# Fitting a minibinder to a ThsB TIR-like domain

How does a small protein grip a surface where aromatic rings lie among charged side chains and exposed backbone? Covering the rings is favorable, but any polar group buried with them needs a partner to replace the water it loses. Our target is a bacterial Thoeris protein, the ThsB TIR-like domain-containing protein. All structures here are models, so every effect on binding is a prediction, not a measurement.

Target: MAWSGIKRRVFISHYKGDRTEVDNFISYFANSLGIFTPYVLGANDNDDFIDSSNTDYVMNQIRTKYLKDSTVTIVLLGSCTHSRRYIDWEIKSSLRQGDYTPNGLMGIVLPSQNNSAYLPPRFQRNWNQNHSDCYARYWSYPTTGSQLGEWIDDAYMARTTRNHLIDNPQDMMKYNAVCKIHNITH

Starting binder: QIQFNVMSSGIHLQLLDADGRFHASDVSKMSEADARALFRKLGVSEEDFRRFLRRLRAWRRRQ

Backbone model:
């Protein structure tokens, strides 16, 4: 189903272990249906990801090299997505304010996860089931292009209407965490 | 209390389940019986289920 709203520029944050489902998502919703403009995700495999403990420097590098002029970040949630430090860093950079309008933040549970996933810790800080509004929202896998377009637009609007709800003071993850599904560090 | 996100395209249920995982499902097209079964499986209270039904009926009337 065609999306009649604005085609937003979207950064896709994902774990490389979910590559097939991630490629399928981009191929269908971005390339075939034209719902959003995808920003390509070499970063998760890239040793050029910044080797620095200076938070401002790391966050600025992620903004300029990976987020670029995207306005919404989608985290594609697989079984071990929650354990990845680079995904944490991409979320932290997405949520920075001050000199930037933050990226909208949303999650999508990948099909292999049967409608249930662990959230990255920083994502979880921005979602609360006890409140009607949260900065971040997560969804099941979309069944139509118009569904996805509407969810992206909701995250886009959060940048200026719900940005006061952002919770982003926690330090960058220094190391990958144990994957709660596999009980190992990948 | 559980979270519902009501959009033109449908109603989504989001909640932290008993296993510590974050559930998300599109509940817009479920029969009342299927929705009740899902909510019971997820540990959702009868009160929250009744709130869902009111939101679902209101949403369906606007379609």
């Amino acid at each position: 189903m065609a999306w009649s709203g604005i085609k937003r520029r979207v950064f896709i944050s994902h774990y490389k272990g979910d590559r097939t489902e991630v490629d399928n998502f981009i191929s269908y919703f971005a390339n075939s249906l034209g719902i959003f403009t995808p920003y390509v995700l070499g970063a998760n495999d890239n040793d050029d990801f910044i080797d620095s403990s200076n938070t401002d420097y790391v966050m600025n590098q992620i903004r300029t090299k990976y987020l670029k002029d995207s306005t919404v970040t989608i985290v594609l949630l697989g079984s071990c997505t929650h354990s990845r430090r680079y995904i944490d860093w991409e979320i932290k950079s997405s949520l920075r304010q001050g000199d930037y309008t933050p990226n909208g933040l949303m999650g999508i549970v990948l099909p292999s996860q049967n409608n249930s996933a662990y959230l990255p810790p920083r994502f979880q800080r921005n979602w609360n089931q006890n409140h009607s509004d949260c900065y971040a929202r997560y969804w099941s896998y979309p069944t139509t292009g118009s569904q996805l377009g509407e969810w992206i637009d909701d995250a886009y609007m959060a940048r200026t209407t719900r940005n006061h709800l952002i919770d982003n003071p926690q330090d960058m993850m220094k190391y990958n965490a144990v994957c709660k599904i596999h009980n190992i560090t990948h | 209390q559980i979270q519902f996100n009501v959009m033109s395209s449908g109603i989504h249920l989001q909640l932290l389940d008993a296993d510590g995982r974050f559930h998300a499902s599109d509940v817009s097209k479920m029969s009342e019986a299927d929705a009740r079964a899902l909510f019971r499986k997820l540990g959702v209270s009868e009160e929250d289920f009744r709130r869902f039904l009111r939101r679902l009926r209101a949403w369906r009337r606007r379609q």

The binder has 63 residues, and every residue numbered above 100 belongs to the target. Each variant is compared with the parent sequence, the best design so far.

## N5L, S8Q, S9K, R21A

On the binder, N5 hydrogen-bonds to the target's R137, loop residues S8 and S9 bond to E150, and R21 rests against S116 and Y118.

The variant underperforms in silico. K9 reaches S146, but L5 cannot bond to R137, A21 leaves S116, and the unmutated Q3 loses W127. These losses may outweigh the added packing.

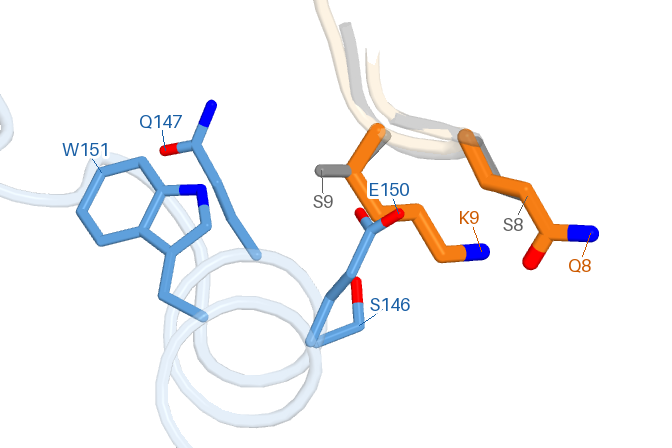
S9K and S8Q near target Q147 and E150, with old side chains gray, new ones orange and target residues blue. Here and below, any dashes link polar atoms that lie close in one sampled model; only those that persist from model to model count as bonds in the text.

## L15Y, F22Q, H23L, A24I

L15 and H23 make backbone hydrogen bonds to Y138. F22 and A24 pair with the backbone of A117 and N115, while F22's ring packs against L119, Q124, W127 and Y138.

The predicted loss is large, and no reliable complex emerges. Removing the ring or crowding position 24 could each disrupt this strand.

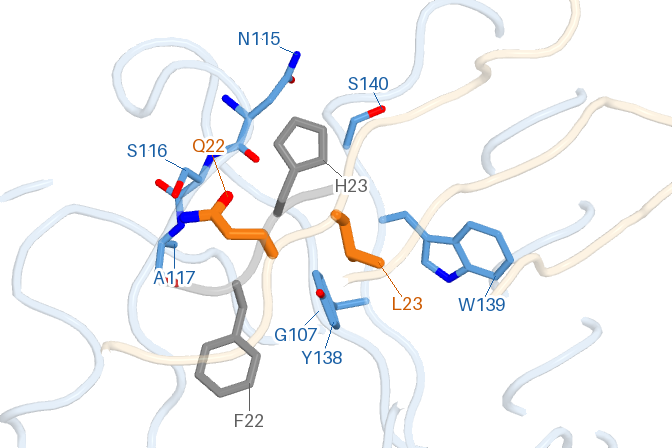
F22Q and H23L overlaid on the parent's pose, near target N115, A117 and Y138.

## S9L, H12S, L16P, L42F

S9 bonds to E150, H12 to S140, and L16's backbone to Q129. H12 also touches W139 and W151, whereas helical L42 has no lasting target contact.

Predicted binding is essentially unchanged, so the parent sequence stays. L9 packs against S146 and E150, perhaps offsetting S12's loss of S140 and W151.

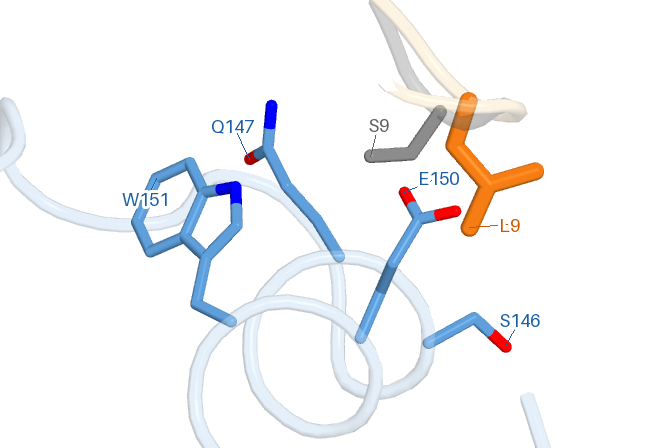
S9L beside target S146, Q147 and E150.

## Q1M, Q3R, M7L, S9L

Q1 grazes Q129, and Q3 bonds to W127 and nearby backbone. M7 lies against W139, E150 and D154, and S9 bonds to E150.

This variant outperforms its parent in silico. M1 packs on W127, R3 bonds to backbone at W127, Q129 and H131 through D133, L7 retains W139 and E150, and L9 adds S146. Arginine's long, hydrogen-donating side chain plausibly suits a loop's carbonyls, although no mutation is isolated. All four carry forward into the new parent sequence.

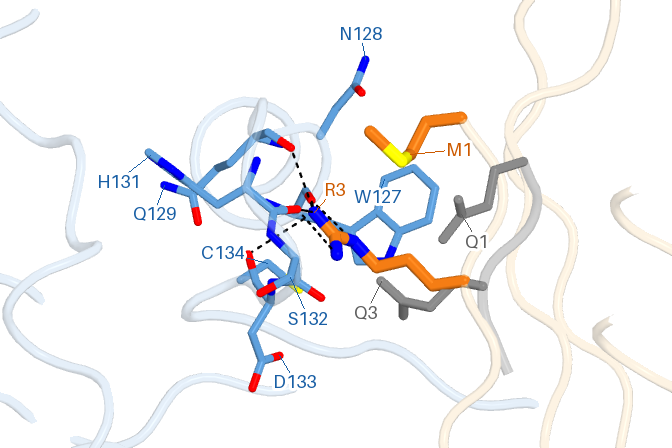
Q3R and Q1M near target W127, Q129 and D133.

## H12S, R21Y

H12 bonds to S140 and touches W139 and W151. In the new parent, R21 hydrogen-bonds to S116 and packs on Y118.

Predicted binding is much weaker, with no dependable pose. H12S appeared earlier without net harm, which casts suspicion on R21Y, though the background differs.

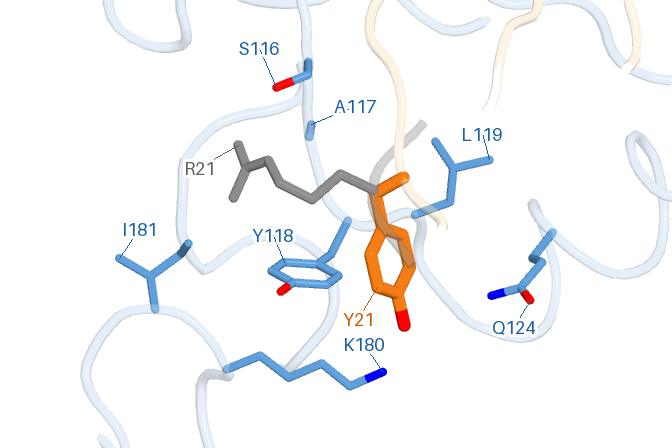
R21Y overlaid on the parent's pose, near target S116 and Y118.

## L7H, Q14W, R21Q, F22Q

L7 covers W139, Q14 bonds to Y138's backbone, R21 engages S116, and F22 sits against W127 and Y138.

These mutations are predicted to destabilize the complex severely, leaving its geometry uncertain. Making two nonpolar contacts polar while enlarging Q14 offers several possible causes.

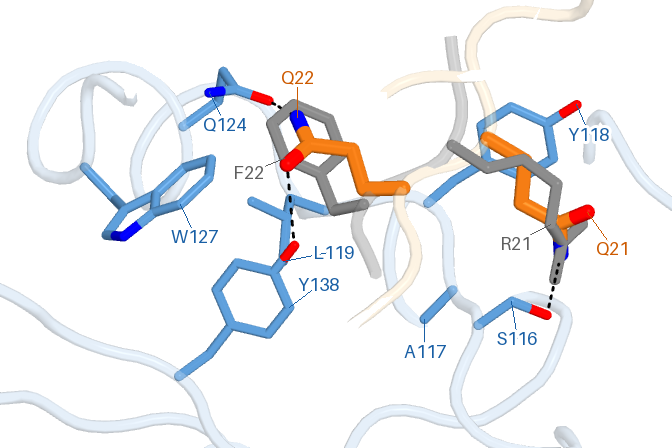
F22Q and R21Q near target S116, W127 and Y138.

## L16F, R21Y

L16 only brushes W127 and N128, while R21 bonds to both the side chain and backbone of S116.

The pair underperforms badly in silico and yields no trustworthy pose. Tyrosine may be unable to reproduce arginine's bonds, but a contribution from F16 cannot be excluded.

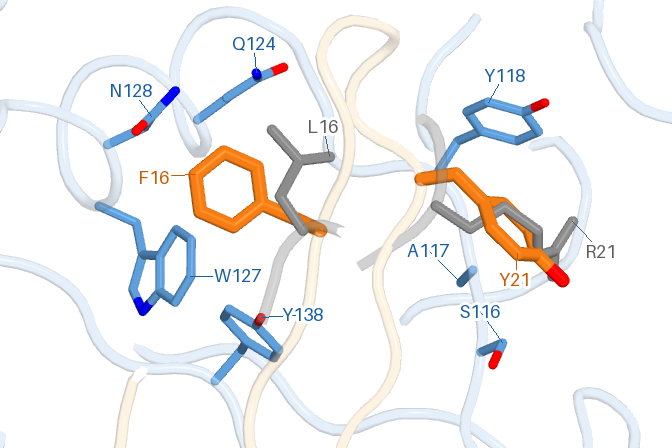
R21Y and L16F near target S116, Y118 and W127.

## N5D, L7F, D19Y, H23Q

N5 and L7 share W139, D19 skims Y118, and H23 touches S116 while its backbone bonds to Y138.

A large predicted loss follows. The binder cannot be placed confidently, so contacts offer no explanation, though burying aspartate beside tryptophan could be costly.

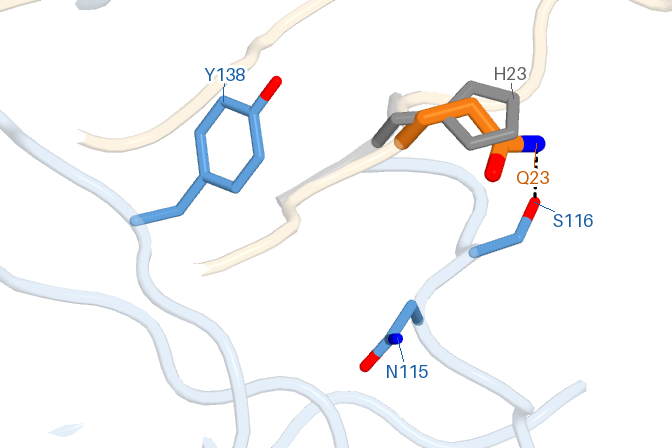
H23Q near target N115, S116 and Y138.

## N5Y, G10K

N5 packs against R137 and W139, and G10 has only a glancing contact with E150.

Predicted binding is far weaker. Y5 adds a hydrogen bond to R137, but K10 hardly reaches the target, and L9 loses S146 and its bond to E150. Replacing flexible glycine may distort the adjoining loop.

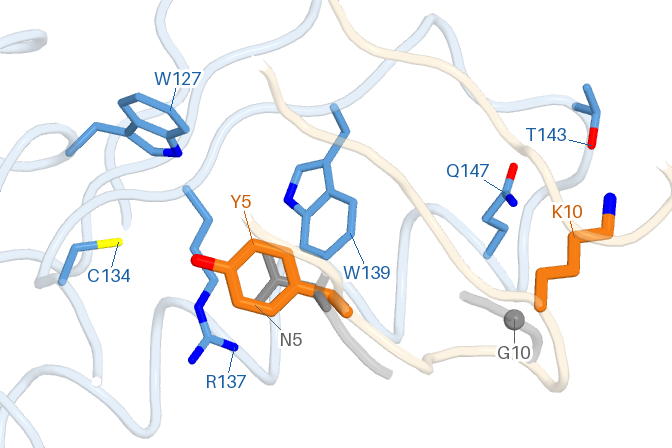
N5Y and G10K with target R137, W139, T143 and Q147.

## N5S, H12W, L16T, G20I

N5 and H12 both contact W139, and H12 bonds to S140. L16 and G20 lie at the fringe, near W127 and Y118 respectively.

In silico, the variant falls far below its parent, without a convincing pose. Tryptophan may crowd position 12, or isoleucine may strain the backbone at 20.

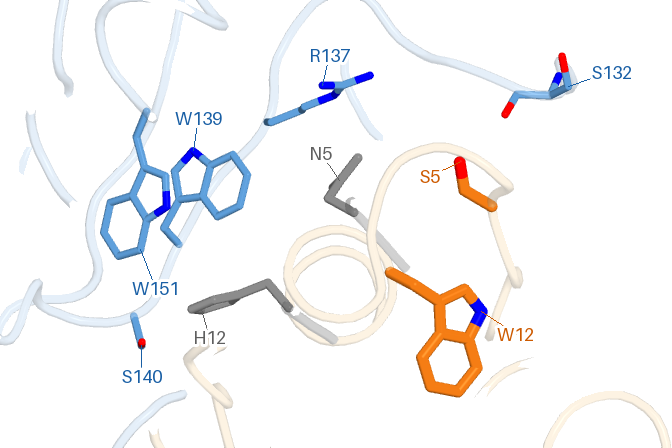
H12W and N5S overlaid on the parent's pose, near target R137, W139 and S140.

## L7E, F22L

L7 packs on W139 and E150, and F22 spans L119, Q124, W127 and Y138.

The result is a steep predicted loss. E7 makes no lasting contact, and S8 and L9 lose their backbone bonds to E150, suggesting repulsion between the glutamates. L22 keeps L119 and Y138 but no longer reaches Q124 or W127.

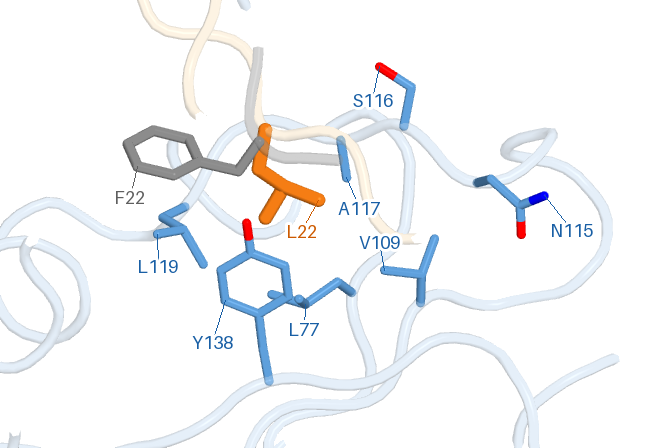
F22L near target A117, L119 and Y138.

## R21A, A24E

R21 bonds to S116, while A24's methyl group tucks against Y138, W139 and S140.

The pair is predicted to destabilize the complex greatly, and no pose is credible. Glutamate probably suits that small space poorly, and losing R21 may add to the cost.

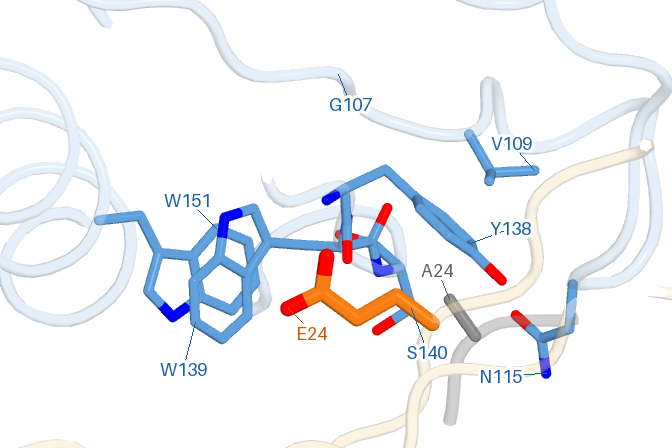
A24E overlaid on the parent's pose, near target Y138, W139 and S140.

## L7A, R21E, A24V, D26T

L7 touches W139, R21 bonds to S116, A24 sits against Y138, and D26 bonds to Q147.

Predicted binding weakens sharply, with the binder's position unresolved. Lost packing, reversed charge and added bulk are all candidate causes.

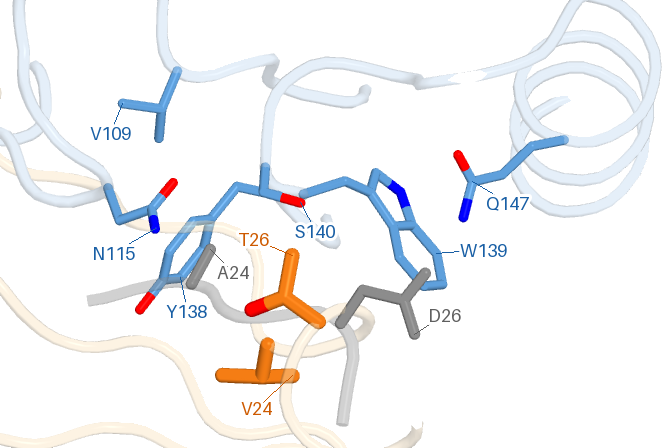
A24V and D26T overlaid on the parent's pose, near target Y138, W139 and Q147.

## N5V, S8P, L15I, E32D

N5 packs on R137 and W139. The backbones of S8 and L15 bond to E150 and Y138, respectively, while E32 has no steady target contact.

This set underperforms heavily in silico. V5 and I15 retain those contacts, but P8 loses its bond, and H12 no longer bonds to S140. Proline lacks a backbone NH to offer E150, which may explain part of the loss.

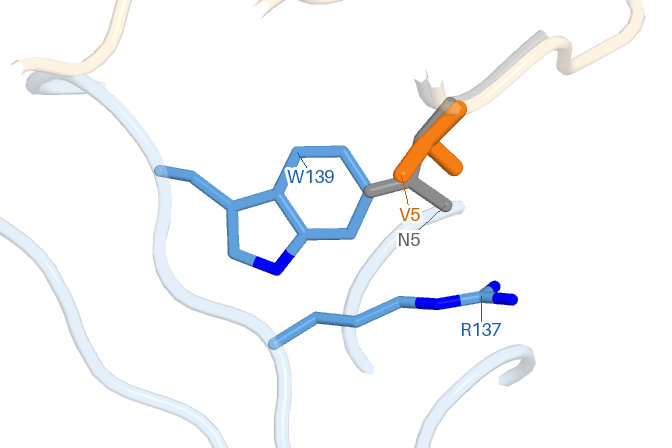
N5V beside target R137 and W139.

## H12N, L15I

H12 bonds to S140 and packs on W139 and W151, while L15's backbone bonds to Y138.

The predicted loss is substantial. N12 still bonds to S140 but loses its backbone and W151, and I15 gives up the Y138 bond. Since a variant with serine at 12 held level, branched isoleucine may be the greater problem.

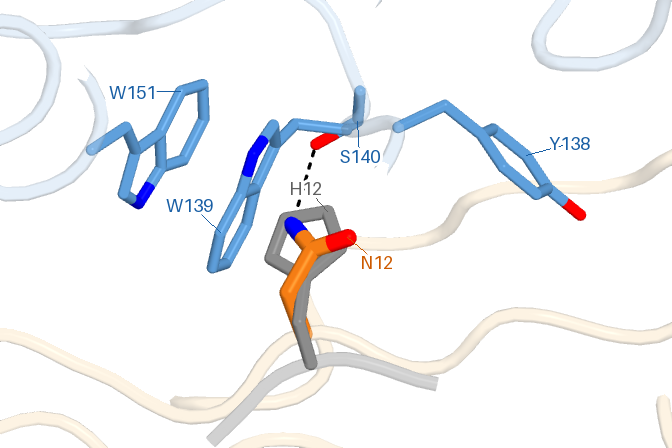
H12N near target W139, S140 and W151.

## R3K, L9Y, L15I, A24L

R3 bonds along the loop following W127, L9 packs on S146 and E150, L15 bonds to Y138, and A24 nestles against that same tyrosine.

Predicted binding is much weaker, and no reliable pose forms. Lysine offers less hydrogen-bonding reach than arginine, but L15I and a larger residue at 24 have also accompanied earlier losses.

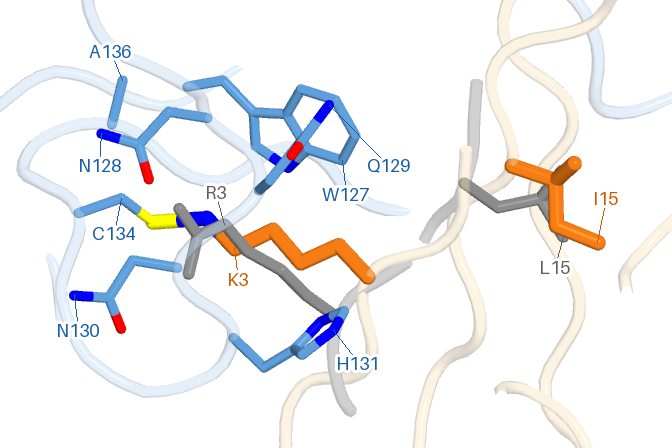
R3K and L15I near target W127, Q129 and H131.

## N5V, F22Y

N5 lies against R137 and W139, and F22 contacts L119, Q124, W127 and Y138.

Together the mutations give a predicted gain, and both are kept. Y22 preserves the ring's contacts and adds a hydrogen bond to Q124, while V5 maintains packing with a nonpolar side chain well suited to strands. Q14 gains a bond to W127, although R3 loses those to H131 and S132. Either mutation could supply the benefit.

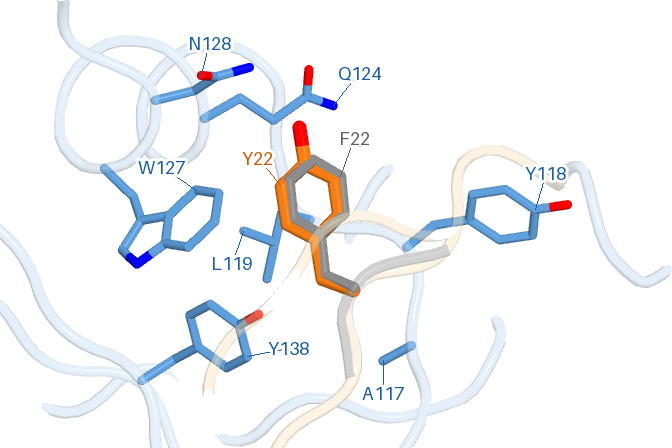
F22Y near target L119, Q124, W127 and Y138.

## What this target wants from a binder

The best design overall combines Q1M, Q3R, N5V, M7L, S9L and F22Y, and its interface is modeled with confidence.

Final binder: MIRFVVLSLGIHLQLLDADGRYHASDVSKMSEADARALFRKLGVSEEDFRRFLRRLRAWRRRQ

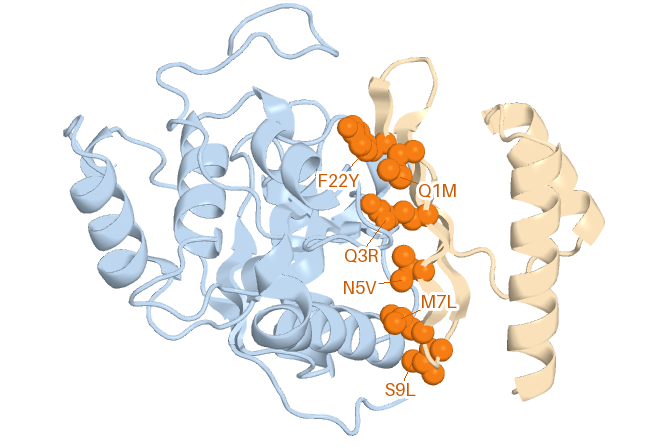
The final complex, with the target pale blue, the binder pale orange and side chains that differ from the start as orange spheres.

The predictions favor nonpolar binder side chains along the target's tryptophans: M1 on W127, and V5 and L7 on W139. Polar groups need partners, as R3 finds in the loop after W127, H12 in S140, and Q14 in Y138's backbone. Position 22 appears to want an aromatic ring, with tyrosine also reaching Q124. Backbone bonds from positions 8 and 9 to E150, and from 15 and 22 through 24 to N115, A117 and Y138, complete the framework.

The models also favor keeping arginine at 21, alanine at 24, leucine at 15 and glycine at 10, and avoiding glutamate at 7 or proline at 8. Because every mutation came with others, these preferences remain inferences.